# Fitting a nanobody to a nucleotidyltransferase surface

How do you cover exposed hydrophobic side chains without stranding the charges beside them? This site, on a polymerase beta nucleotidyltransferase domain-containing protein from Synechococcales, mixes tryptophans and leucine with acidic and basic groups, and the binder has to accommodate them all.

Target sequence: MGADAIRTVPERWTTPRPLDASPALGPGLNPASLEAGLRRLAGRDDVQALVVFGSRASGRAQHHSDLDLLVIARQADLPPERELPLWQELRTALGDVGVPVDLLVYGRQDAAKLAGSRWHVLGHAARSGRMLYVAE

Starting nanobody: QVQLVESGGGLVQPGGSLRLSCVDSRSIIRYFQANWYRQAPGKERELVAALLTRDIAEYADSVKGRFTISRDNAKNTVYLQMRDLKPEDTAVYYCNLKGGNPRGDTPWGQGTQVTVSS

Numbering is sequential along each chain, with no antibody scheme. All structures and binding effects here come from prediction, not experiment.

## The central strands and their flanks

The first design, Thr53→Tyr/Gly100→Asn, scores level with the starting nanobody, which remains the current lead. Tyr53 keeps threonine's contact with target Phe53 and adds Leu104, Val121 and a hydrogen bond to Asp102. Asn100, like glycine, only grazes the target. Lost hydrogen bonds from binder Gln33 and Gly99 may offset the gains.

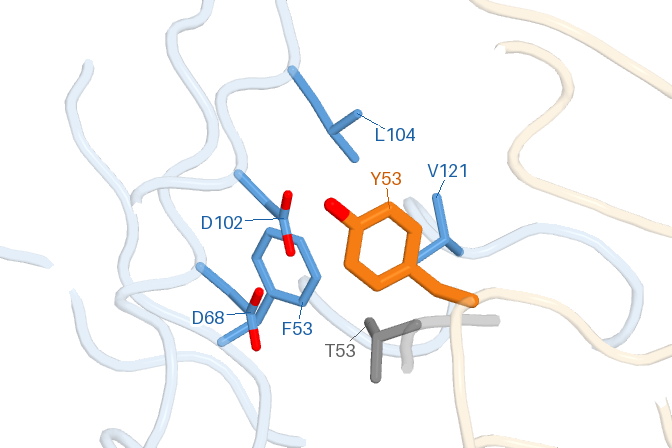
Thr53→Tyr near target Phe53, Asp102, Leu104 and Val121, with the old side chain gray, the new one orange and target residues blue. Each close-up shows one of several predicted models, with close polar atoms joined by dashes; the text counts only contacts that most of the models share.

Phe32→Met/Leu52→Gln is predicted to bind far more weakly. Binder Phe32 rests on target Leu104, and Leu52 on Trp119 and His120. The variant cannot be placed reliably, so blaming a polar amide against tryptophan is only an inference.

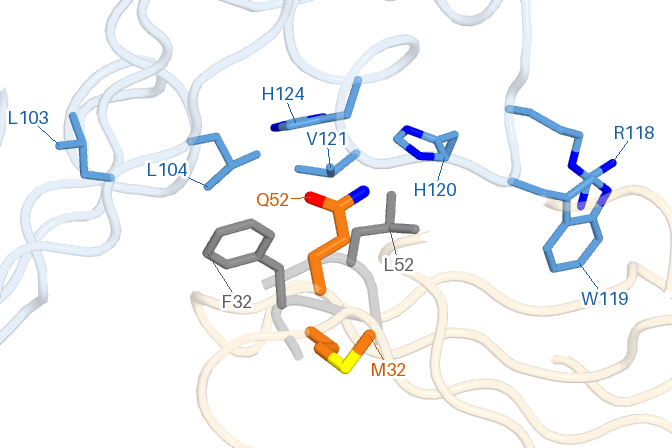
Phe32→Met/Leu52→Gln, overlaid on the earlier pose, near target Leu104, Trp119 and His120.

Lys98→Gln/Asn101→Thr is superior by the score and becomes the current lead. Gln98 sits more loosely against target His120 than lysine does. Thr101 retains a hydrogen bond to target Glu83 and also reaches Trp87, plausibly because it offers both a hydroxyl and a methyl. Binder Gly100 gains a backbone hydrogen bond with target Val105, while Gly99 loses its bond to Tyr106.

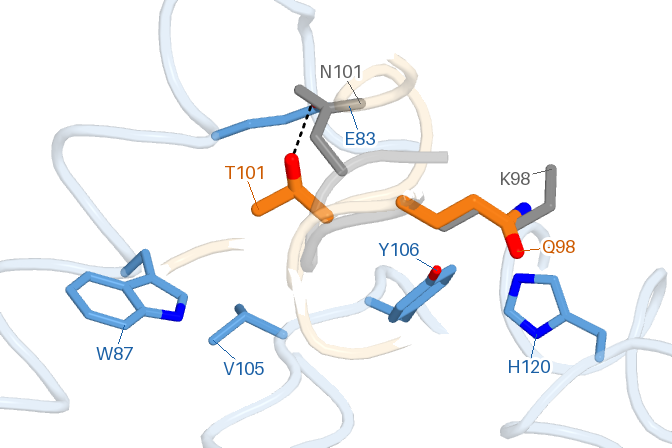
Lys98→Gln/Asn101→Thr near target Glu83, Trp87 and His120, with the old binder overlaid on the new pose.

With Phe32→Pro/Asp55→Glu, predicted binding is much tighter, and both replacements carry forward. Pro32 keeps the contact with target Leu104 and adds Asp102, while binder position 55 still just brushes target Ser55. The unchanged binder Arg30 now forms salt bridges with target Asp66 and Asp102 and a hydrogen bond to the Val101 backbone. Proline may shape CDR1 to present that arginine, though the pair shares the credit.

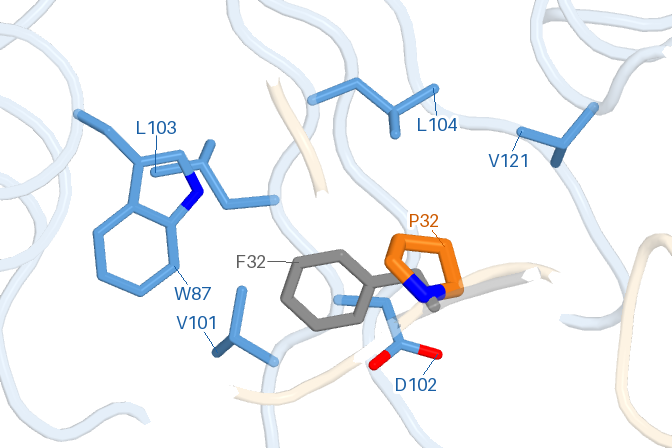
Phe32→Pro near target Asp102 and Leu104.

## CDR2 and the Trp119 loop

Leu52→Ile/Thr101→Ala is far inferior to the current lead by the score. Ile52 keeps target Trp119 but trades His120 for Val121 and His124. Ala101 still touches target Trp87 but has no hydroxyl for Glu83, and binder Gly100 loses its backbone bond. Either altered branching or the missing hydroxyl could be responsible.

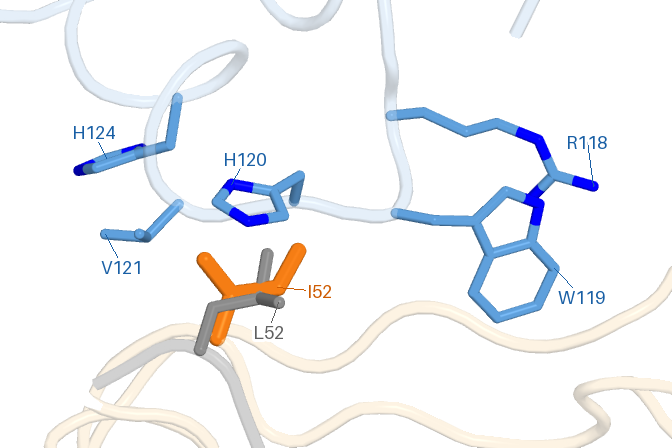
Leu52→Ile among target Trp119, His120, Val121 and His124.

The score hardly moves for Glu55→Asp/Ile56→Tyr, so the current lead stays. Either acid only skims target Ser55, and tyrosine lies against target His124 as isoleucine does. Tolerance of Asp55 hints that Pro32 drives the earlier gain, although Tyr56 clouds the comparison.

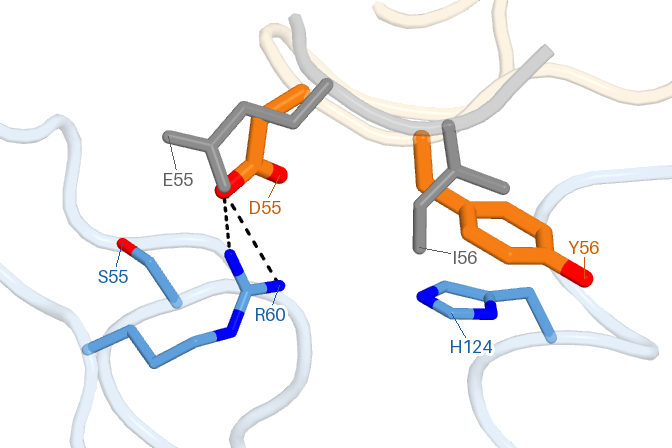
Glu55→Asp/Ile56→Tyr near target Ser55 and His124.

Ile56→Asn also leaves predicted binding about the same and is not kept. Asparagine maintains the contact with target His124, suggesting that this spot needs no particular hydrophobic group. Binder Arg54 loses its salt bridge to target Asp66 at no evident cost.

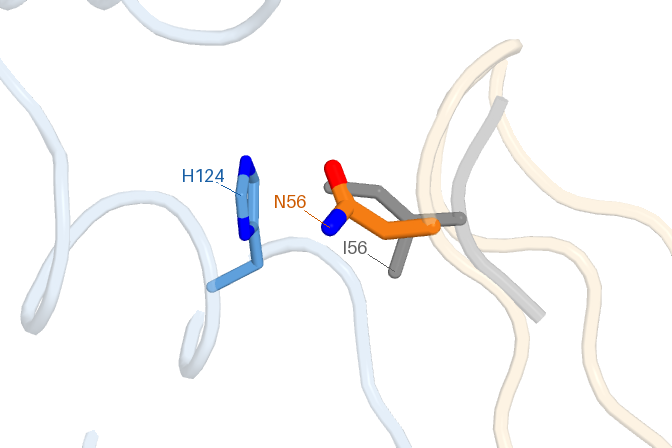
Ile56→Asn beside target His124.

For Leu52→Gly/Arg54→Asp, the prediction is much weaker binding, with no dependable pose. Glycine removes the side chain covering target Trp119 and His120. Aspartate puts a negative charge where arginine pairs with target Asp66 and Asp102. Lost packing and repulsion are both plausible causes.

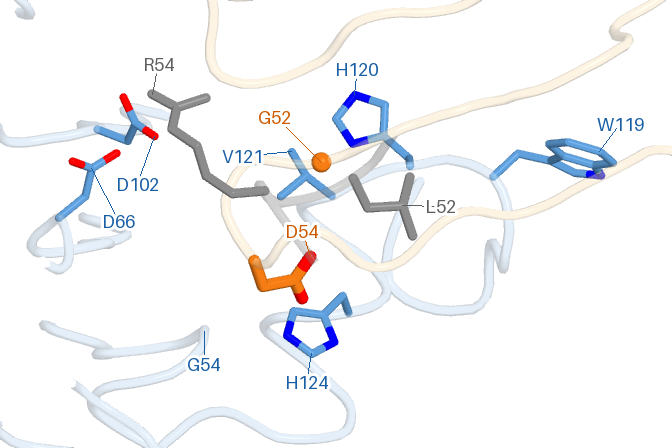
Leu52→Gly/Arg54→Asp, overlaid on the earlier pose, near target Asp66, Asp102, Trp119 and His120.

## CDR3 and the Glu83 helix

Gln98→His/Arg103→Ile comes out far inferior by the score. In the current lead's model, Gln98 hydrogen-bonds to target His120, while Arg103 lies against target Pro80 and Glu83, bonding to the latter through its backbone. His98 makes only glancing contact and Ile103 has no stable partner. Binder Arg30 also loses its salt bridges and hydrogen bond, suggesting a disturbance beyond CDR3.

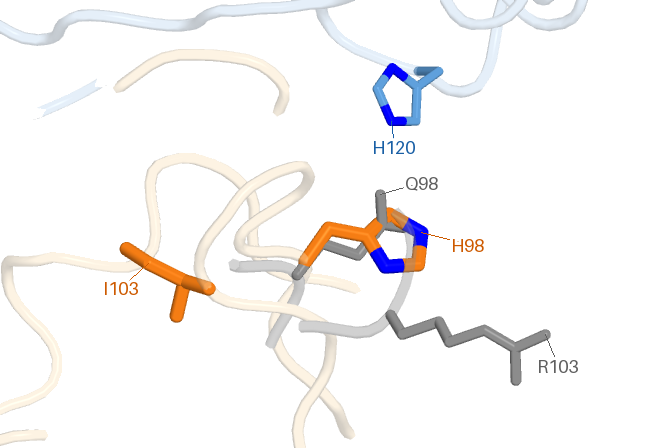
Gln98→His/Arg103→Ile with target His120, the old binder overlaid on the new pose.

Pro32→Leu/Thr101→Gln is predicted to bind more weakly. Leu32 touches more of the target than proline, adding Phe53 and Val121, but binder Arg30 loses its polar links. Gln101 keeps target Trp87 and gives up Glu83. Extra hydrophobic contact apparently does not compensate.

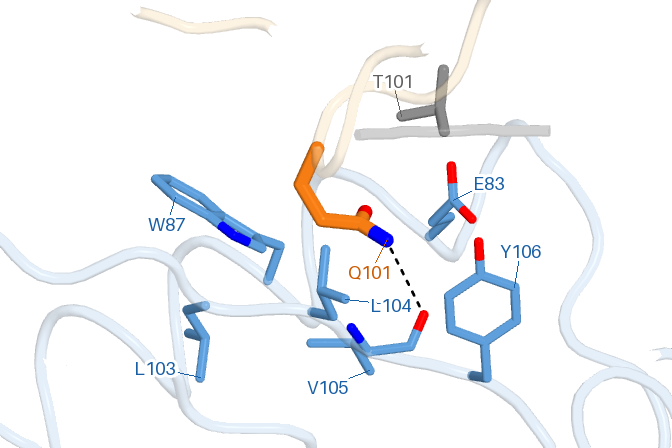
Thr101→Gln near target Glu83 and Trp87, with the old binder overlaid on the new pose.

Predicted binding drops steeply with Leu52→Asn/Arg103→His, and no trustworthy pose emerges. Asparagine brings a polar group to leucine's place on target Trp119 and His120. Histidine is shorter than arginine and mostly neutral, probably a poorer neighbor for target Glu83. Their effects cannot be separated.

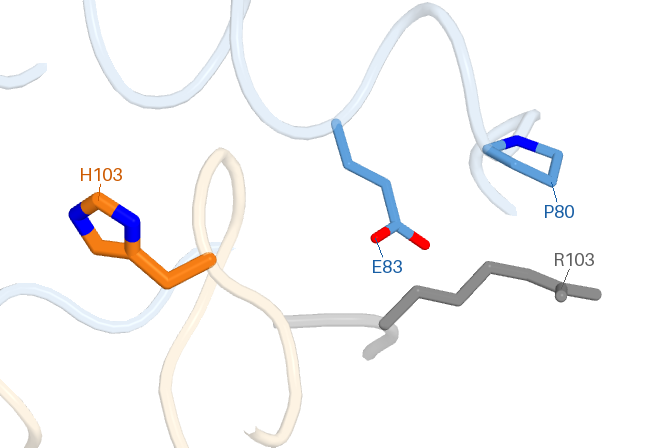
Arg103→His, overlaid on the earlier pose, near target Pro80 and Glu83.

Reverting with Thr101→Asn alone gives a design far inferior by the score. Asparagine still hydrogen-bonds to target Glu83 but misses Trp87, and binder Arg30 again loses its links. Since alanine and glutamine keep only Trp87, threonine's advantage seems to lie in engaging both.

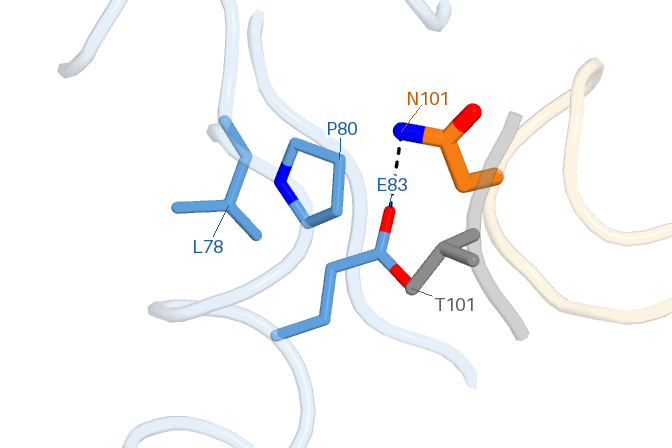
Thr101→Asn near target Pro80 and Glu83, with the old binder overlaid on the new pose.

## Across CDR2 and CDR3

Leu52→Thr is predicted to bind much more weakly. The shorter side chain leaves target Trp119 and His120 and touches only Val121. This single replacement shows that the position matters by itself. Together with the isoleucine design, it suggests a need for leucine's shape as well as its hydrophobicity.

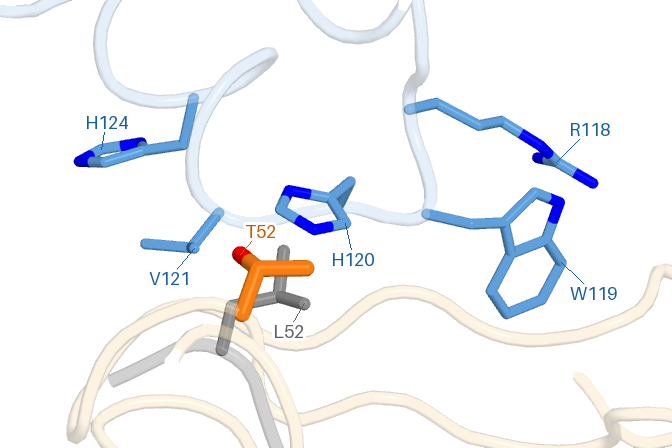
Leu52→Thr near target Trp119, His120 and Val121.

By the score, Thr106→Asp in the binder is far inferior. Neither residue makes lasting contact with the target, yet binder Arg30 loses its salt bridges and hydrogen bond. Local contacts do not explain this, though the added charge might alter the loops.

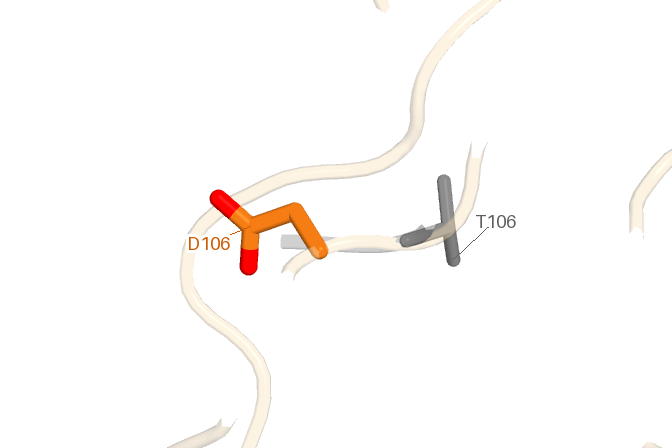
Thr106→Asp, with the old binder overlaid on the new pose and no target residue close enough to show.

Arg54→Ser scores on a par with the current lead and is not adopted. Serine gives up the salt bridges to target Asp66 and Asp102 and finds no other partner. Binder Arg30 serves the same acids, which may make a second arginine redundant.

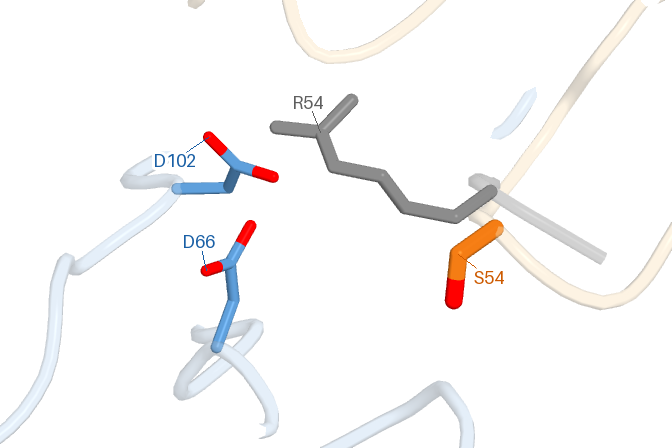
Arg54→Ser near target Asp66 and Asp102.

Gly100→Val is predicted to bind more tightly and becomes the current lead. Valine keeps the backbone hydrogen bond with target Val105 and adds packing against Trp87 and Leu104. A nonpolar, strand-favoring residue plausibly suits this spot, where asparagine only grazes the surface. Binder Ile29 also reaches Trp87, although Arg30 and Gln98 each lose a hydrogen bond.

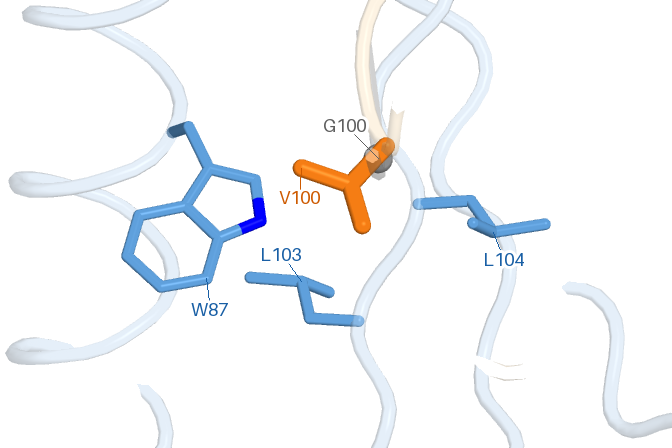
Gly100→Val near target Trp87 and Leu104.

## What this target wants

The best design carries Phe32→Pro/Asp55→Glu/Lys98→Gln/Gly100→Val/Asn101→Thr. It is far superior to the start by the score, with a confidently modelled interface.

Its sequence: QVQLVESGGGLVQPGGSLRLSCVDSRSIIRYPQANWYRQAPGKERELVAALLTREIAEYADSVKGRFTISRDNAKNTVYLQMRDLKPEDTAVYYCNLQGVTPRGDTPWGQGTQVTVSS

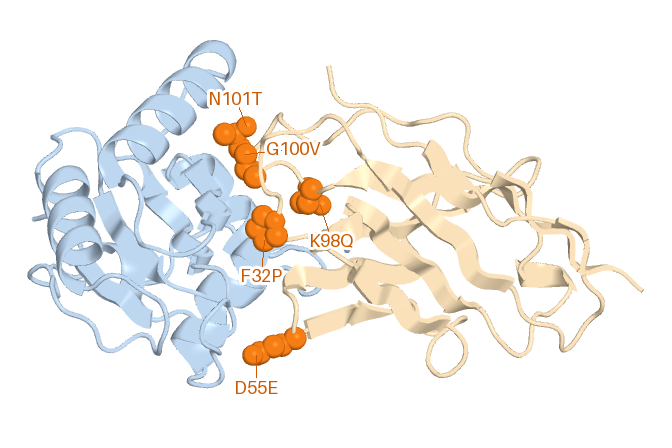
The whole final complex, with the target pale blue, the binder pale orange and side chains that differ from the start as orange spheres.

The predictions favor leucine at binder position 52 over target Trp119 and His120, valine at 100 against Trp87 and Leu104, and threonine at 101 spanning Glu83 and Trp87. They also favor binder Arg30 facing target Asp66 and Asp102 and, on evidence from paired replacements, proline at 32 and arginine at 103 beside the acidic Glu83. Binder position 56 looks permissive, 55 accepts either acid, and 54 tolerates serine while Arg30 is engaged.

The changes to avoid, by these predictions, are shorter or polar side chains at binder position 52, residues at 101 that serve only one partner, and aspartate at 106. Extra bulk at 32 or 53 adds contacts without an accompanying predicted gain in the pairs tried, so judge each new contact alongside what is lost elsewhere.